Minibinder design against a UspA domain-containing protein from Natrialbaceae

Target sequence: MVIIAAVDQTEPNDDVVREGRRLADAFGAPLHVVHALDRSTFIELERGQVEDEGETVPLEEVRGMGQTIASEALERIGVEGTPVGLVGEPAEEIIDYADRNDASHIVLGGRSRSPVGKALFGSVTQSVLLNTSRPVVSVHNEEA

Starting binder sequence: MSDFELFIIGGKVFVVVPITDKKTGRRIIVYLPYKGNVSEAKLERNRENFKRVRRVLEEEYER

Predicted complex (target, then binder):
């Protein structure tokens, strides 16, 4: 049983990791911080441009960048956890990883919050909510 | 209020449990998937089960 915290390149990665560590401590479970990249996103991040037609990138390089992103998030916060790089469509890979590791919770960031009804999510969080059978924890910044 | 809120997306139903993490001051929202439909989720028998789940989560965040 693990707690999964899924991070991206943008804020609020730190808050997702902090709450993930908090849950892991509460449940006496390991924390896995994951970042999933597909090939197109890897090329955009590495080059700042879109993929050229016919270009190939080794899968281990994509996984390595994802693991580095996750590791850097852990280092910024200064907390213990396992950094994990995943290759593929982010929501699918996060859900598959959660299923393979029997995650008790998937922790993700949100964009805005509503107490009832509509919540605004990024595309990855929305896809995870639509397709997971596991509890999801959404970490939001609340604007007063 | 002891009543639980429901969040529906793509035909899926979640029980929404908003929590303030006392150690971080951060507000979080826990989405608990419910396998039944909206009408079943609102039944009285489910209300007590959801209260129990909320209490467990709140206790975990107070540790």
């Amino acid at each position: 049983m693990v707690i999964i915290a899924a991070v991206d390149q943008t804020e609020p990665n730190d808050d997702v990791v902090r709450e993930g560590r908090r849950l892991a401590d509460a449940f006496g479970a390991p924390l896995h911080v994951v970042h999933a990249l597909d090939r197109s996103t890897f090329i955009e991040l590495e080059r700042g441009q879109v993929e050229d037609e016919g270009e190939t990138v080794p899968l281990e390089e994509v996984r390595g960048m994802g693991q580095t992103i996750a590791s850097e998030a852990l280092e910024r916060i200064g907390v213990e956890g396992t950094p994990v790089g995943l290759v593929g469509e982010p929501a699918e890979e996060i859900i598959d990883y959660a299923d393979r590791n029997d995650a008790s919770h998937i922790v993700l960031g949100g964009r805005s919050r509503s107490p009832v009804g509509k919540a605004l999510f990024g595309s990855v969080t929305q896809s995870v909510l639509l397709n997971t059978s596991r509890p999801v924890v959404s970490v939001h910044n609340e604007e007063a | 209020m002891s009543d639980f809120e429901l969040f529906i997306i793509g035909g899926k139903v979640f029980v929404v449990v908003p929590i303030t993490d006392k150690k971080t001051g951060r507000r979080i929202i826990v989405y608990l998937p419910y396998k039944g439909n909206v009408s079943e989720a609102k039944l009285e028998r489910n209300r007590e089960n959801f209260k129990r789940v909320r209490r467990v989560l709140e206790e975990e965040y107070e540790r």

All structures and binding effects here are model predictions, and experiments might show something different.

With F7M/R26K/Y31L/P33V, predicted binding comes out far weaker than for the starting design. Originally, the binder's Y31 pairs its backbone with target V136 and lays its ring against F121 and L129, with F7 and P33 making nearby contacts, while binder R26 forms a salt bridge with target D15. The mutant cannot be placed reliably, and no single swap can be blamed.

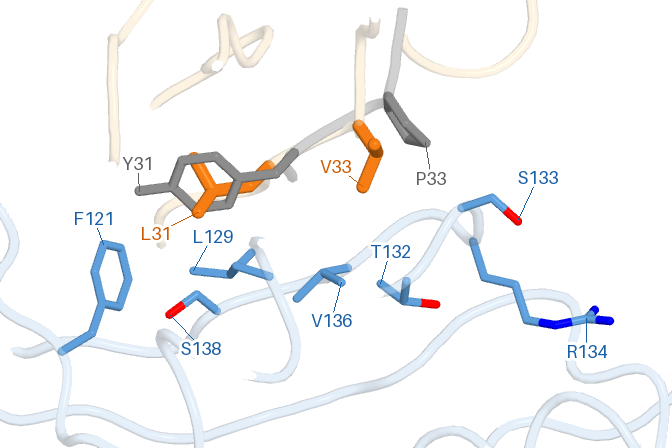
Y31L and P33V near target F121, L129 and V136, with old side chains gray, new ones orange and target residues blue. Here and below, any dashes link polar atoms that lie close in one sampled model; the description keeps to bonds found in a majority of the models.

In the E5R/Y31H/P33N/E60A variant, the binder's modelled hold on the target is much weaker. Again no dependable complex emerges. Y31 and P33, both on the third strand, become more polar, which may suit their largely nonpolar contacts poorly. The binder also gives up E60, a helix residue that lies against target A26.

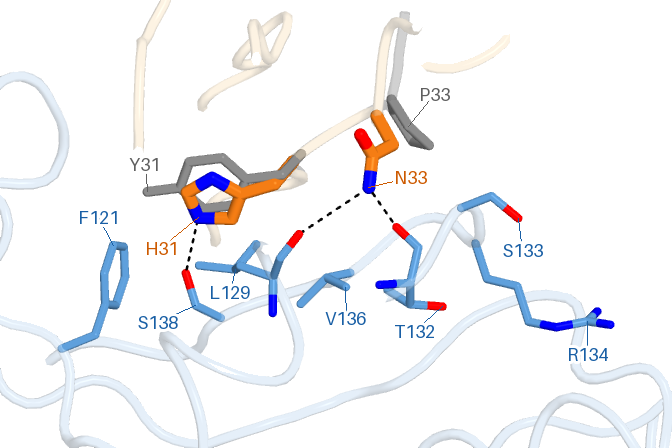
Y31H and P33N beside target F121, L129, S133 and V136.

With G36P/L57Y in place, predicted binding rises. L57, on the binder's helix, only grazes target H105. After a shift in pose, the tyrosine hydrogen-bonds to target E19 and rests against R22 and L23, and the helix gains contacts with F27 and P135. A ring with a polar tip plausibly suits this mixed surface, though proline may also help by stiffening the binder's loop. This mutant becomes the working design.

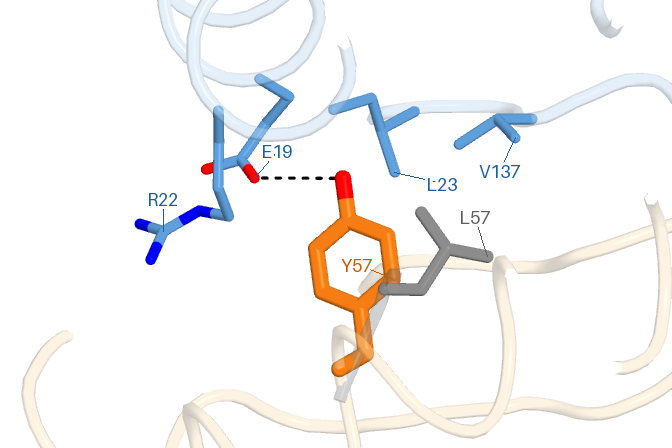
L57Y with target E19, R22, L23 and V137, the old binder overlaid on the new pose.

Annotation for the binder: F7L/I29V/V30F/R52K is predicted to make it bind the target far worse. F30 reaches target L23, H105 and V137, but the smaller residues at binder positions 7 and 29 let go of target V116, and K52 lacks arginine's hydrogen bond to the target's A26 backbone. Other helix contacts vanish too, perhaps because the new ring crowds the helix.

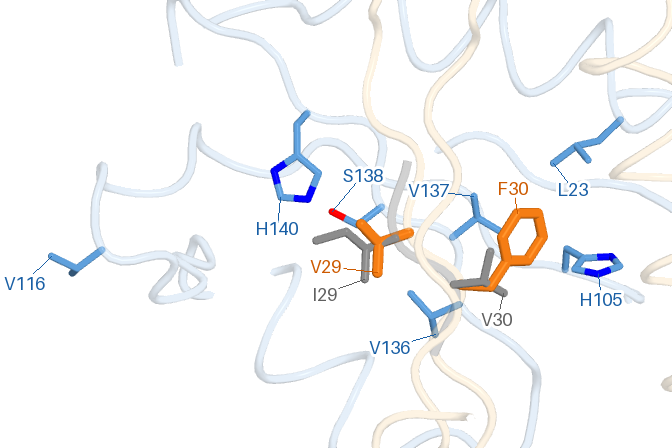
I29V and V30F among target L23, H105, V116, V137 and H140.

When P33D/R52W is introduced into the working design, predicted binding declines sharply. The mutant has no trustworthy placement. Aspartate puts a charge where proline met target S133, and tryptophan may be unable to reproduce arginine's bond to the target's A26 backbone. Either could be responsible.

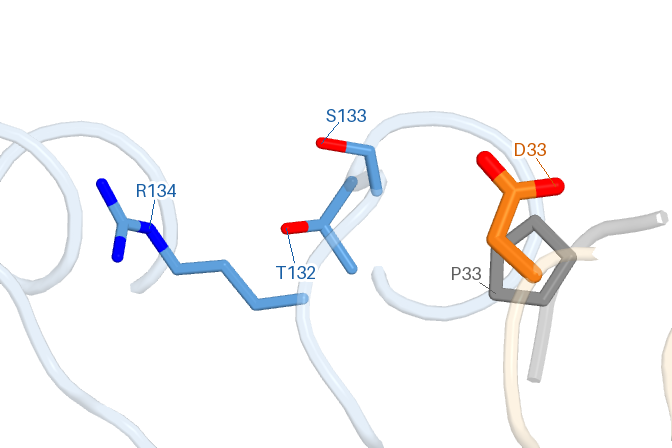
P33D next to target T132, S133 and R134.

Introduced into the working design, P18R/L32F produces a large loss in computed binding. Binder position 18 stays off the interface, and F32 meets target P135 just as leucine did. However, the binder's Y57 loses its hydrogen bond to target E19 and N46 leaves P135, suggesting an indirect disturbance of the helix.

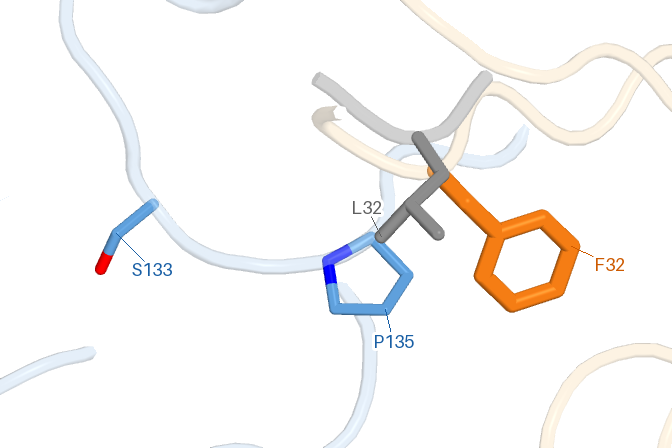
L32F with target S133 and P135.

With V16I/L32A/R52K/Y61K, predicted binding comes out far below that of the working design. Alanine scarcely reaches target P135, K52 again misses the target's A26 backbone, and K61 gives up a light contact with E19 and R22. These losses may add up, while binder position 16 makes no steady contact either way.

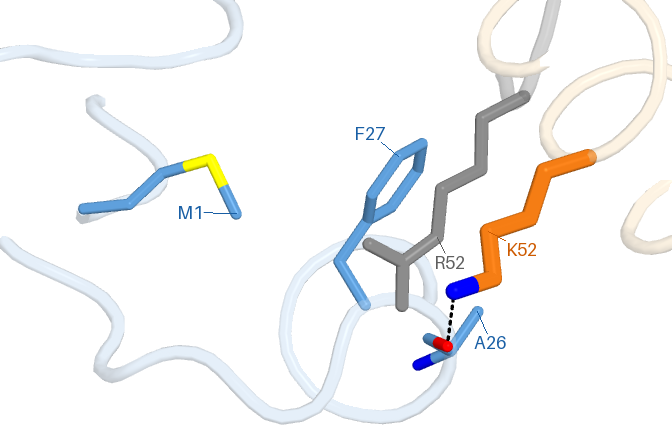
R52K near target M1, A26 and F27.

In the R26K/F50K variant, the modelled hold on the target is much weaker. No reliable complex is found. Lysine keeps the charge that binder R26 offers target D15 and E19, whereas F50K replaces a ring lying on target P135 with a charged chain. That makes F50K the likelier culprit, although it is not tested alone.

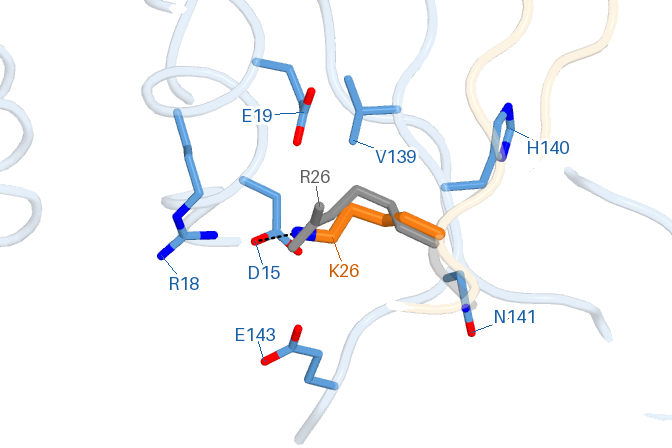
R26K near target D15, R18 and E19.

With I8E/R54V in place, computed binding rises. Neither the strand position 8 nor the helix position 54 touches the target steadily, before or after. Binder E60 settles against target R22, but the contacts do not otherwise explain the gain. Both swaps join the working design.

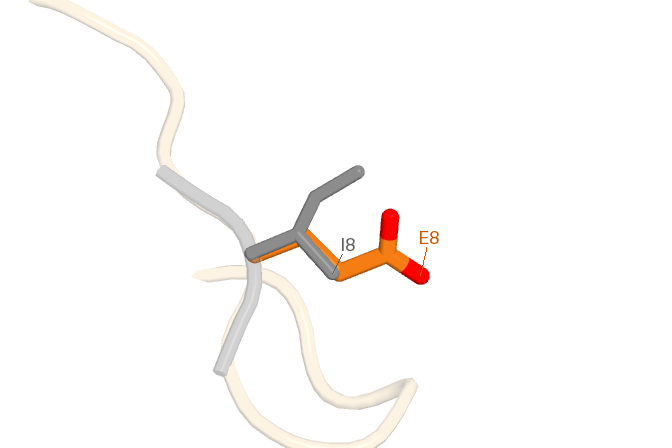
I8E, with no target residue close enough to draw.

Annotation for the binder: S2A/A41R is expected to make it bind about as well as before. Both positions, one near the N-terminus and one on the helix, lie off the interface. The working design is unchanged.

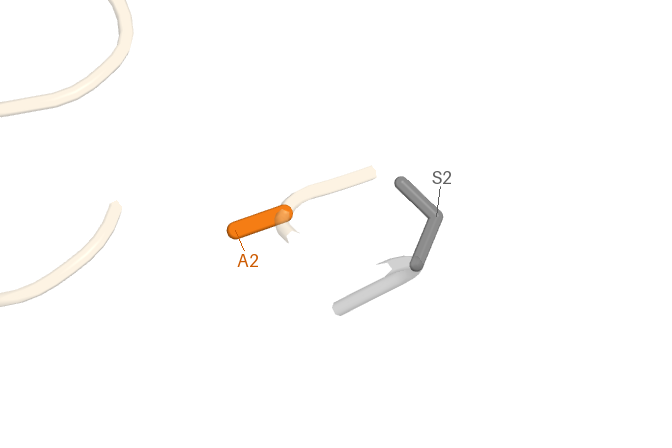
S2A, with the old binder overlaid on the new pose and no target residue in range.

When F14Y/I29Y/N49M/V53L is introduced into the working design, predicted binding holds roughly steady. Y14 adds hydrogen bonds to the backbone of target L129 and L130, Y29 keeps its pairing with S138, and L53 extends to P135 and V137. Meanwhile, binder positions 49 and 52 lose their bonds to the backbone of target S104 and A26. Gains and losses may cancel, and the swaps are not kept.

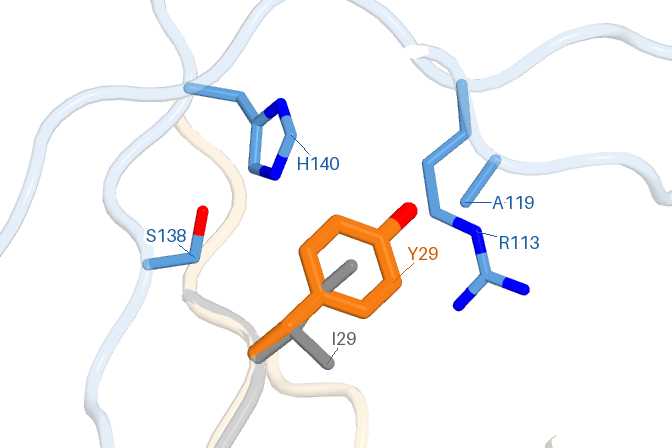
I29Y among target R113, A119, S138 and H140.

Introduced into the working design, V15A/E60A produces a large loss in predicted binding. Alanine cannot make E60's salt bridge with target R22, the pose shifts, and binder R45 parts from target D102. The missing glutamate is a natural explanation, but shrinking binder V15, which has no steady target contact, could also loosen the fold.

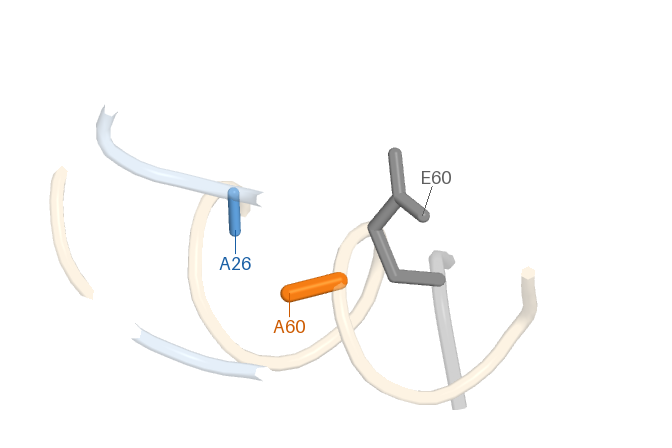
E60A near target A26, the old binder overlaid on the new pose.

With K12L/A41R, computed binding comes out about equal to the working design. On the binder's second strand, leucine still touches target L130 but cannot make lysine's hydrogen bonds to the backbone of L129, L130 and T132. Those bonds appear dispensable here, perhaps offset by new contacts with target S133. Neither swap is carried forward.

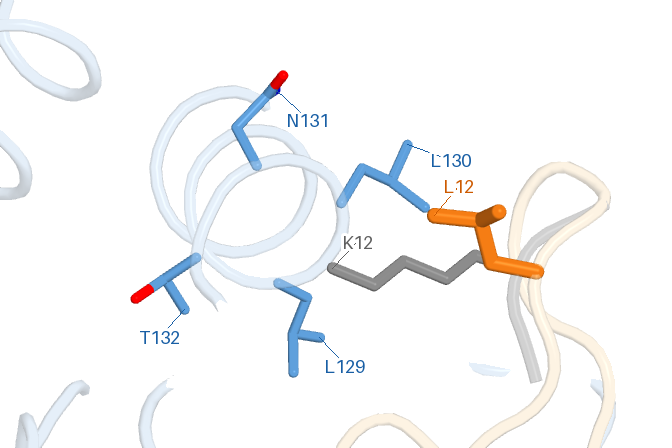
K12L beside target L129, L130, N131 and T132.

In the F7Y/R26K/L32M/Y57W variant, the predicted hold on the target is far weaker. The swapped residues keep most of their contacts: K26 still bridges to target D15 and E19, M32 meets P135, and W57 bonds to E19. Elsewhere, binder R45 loses target D102 and I9 leaves Q126, but the contacts hardly account for so large a drop.

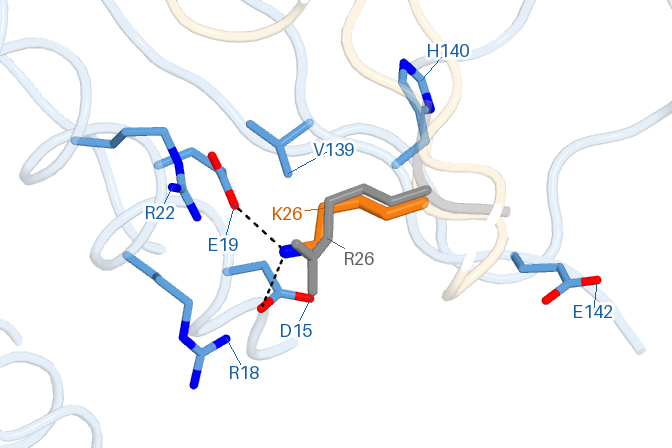
R26K among target D15, R18, E19 and R22.

With G25F/R27E/Y31K/R45Q in place, modelled binding falls steeply. K31 reaches the backbone of target T132 but abandons F121, S138 and the pairing with V136. E27 loses its backbone pairing with target H140, and Q45 drops the salt bridge to D102. The binder's third strand seems to peel away from the target's strand, which would explain the loss.

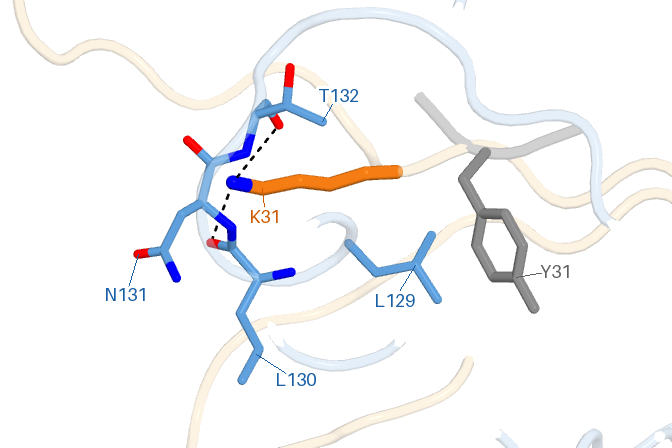
Y31K near target L129, L130 and T132, the old binder overlaid on the new pose.

Annotation for the binder: R26K/R27W/K42E/V53S is predicted to make it bind the target better. W27 keeps the backbone pairing with target H140 and adds side-chain contact with it. S53 gives up target F27 but hydrogen-bonds to H105. K26 retains the salt bridges to target D15 and E19 while sitting clear of the like-charged R22, and E42 is off the interface. The credit cannot be divided, and all four enter the working design.

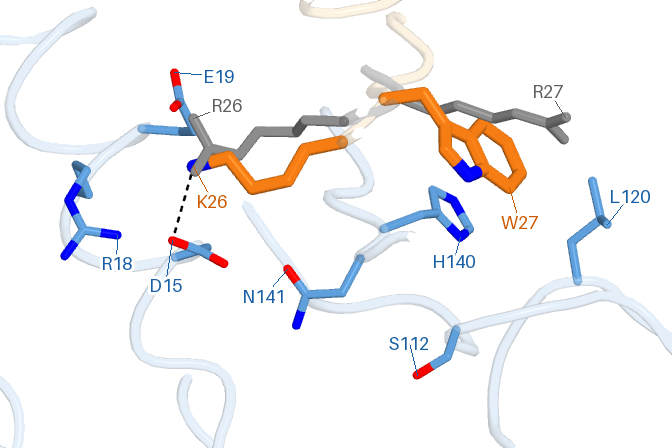
R27W and R26K with target D15, R18, E19 and H140.

When K12L/N49F is introduced into the working design, predicted binding declines. L12 again forfeits lysine's hydrogen bonds. F49 adds target M1 to its contacts, but binder S53 leaves target L23 and Y31 leaves S138. Since K12L was tolerated earlier, the ring at 49 is the more likely cause, though the background has changed.

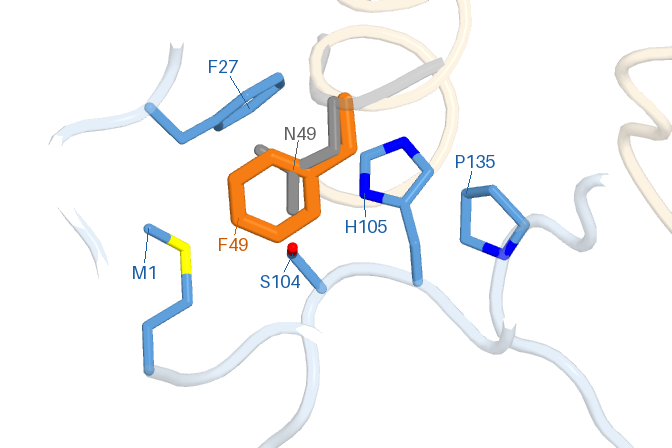
N49F among target M1, F27, S104 and H105.

Introduced into the working design, N49F/E60A produces a large loss in computed binding. The salt bridge from binder E60 to target R22 disappears, the pose shifts, and position 49 loses target F27, S104 and H105. Altering two separate footholds on the helix probably dislodges it.

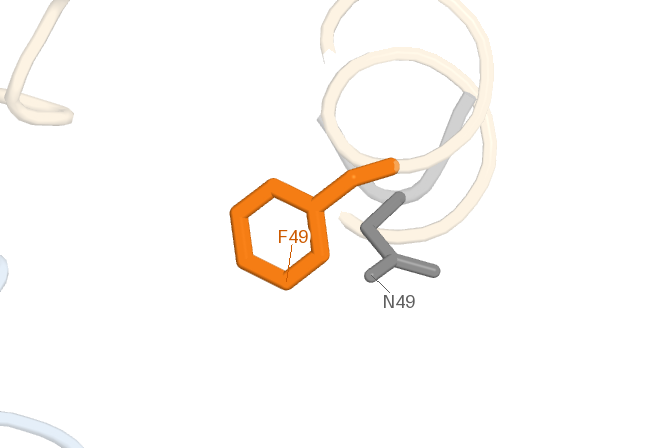
N49F, with the old binder overlaid on the new pose and no target residue in range.

The best design overall carries I8E/R26K/R27W/G36P/K42E/V53S/R54V/L57Y. It is predicted to bind far better than the start, with a confidently modelled interface.

Final binder sequence: MSDFELFEIGGKVFVVVPITDKKTGKWIIVYLPYKPNVSEAELERNRENFKRSVRVYEEEYER

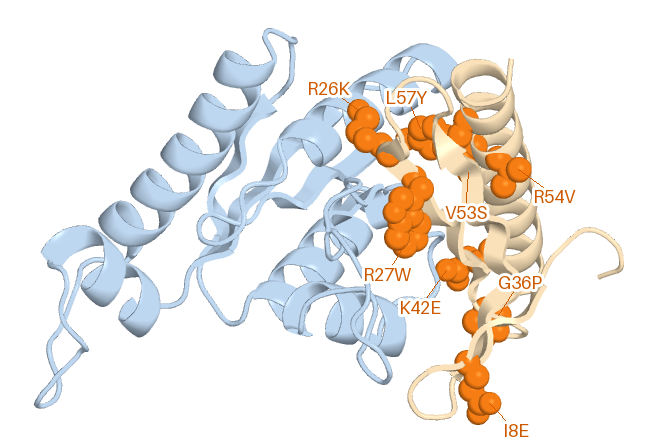
The final complex, with the target pale blue, the binder pale orange and the changed side chains as orange spheres.

The predictions favor a binder whose third strand pairs with target V136, S138 and H140. Along it, they favor tyrosine at 31 against target L129, tryptophan at 27 against H140, a positive residue at 26 for D15 and E19, and the original L32 and P33. On the helix, the preferred arrangement has Y57 over target E19, R22 and L23, E60 paired with R22, R52 reaching the A26 backbone, F50 on P135 and R45 opposite D102. Serine at 53 can bond to target H105, though valine and leucine also fit.

Every mutant that replaces binder Y31, L32, P33, R52 or E60 is predicted to bind far worse, always alongside other swaps, so these are best left alone. Phenylalanine at binder position 30 or 49 and lysine at 50 also look unfavorable. Added bulk or extra contacts do not by themselves improve predicted binding, and the better designs keep both the strand and the helix seated on the target.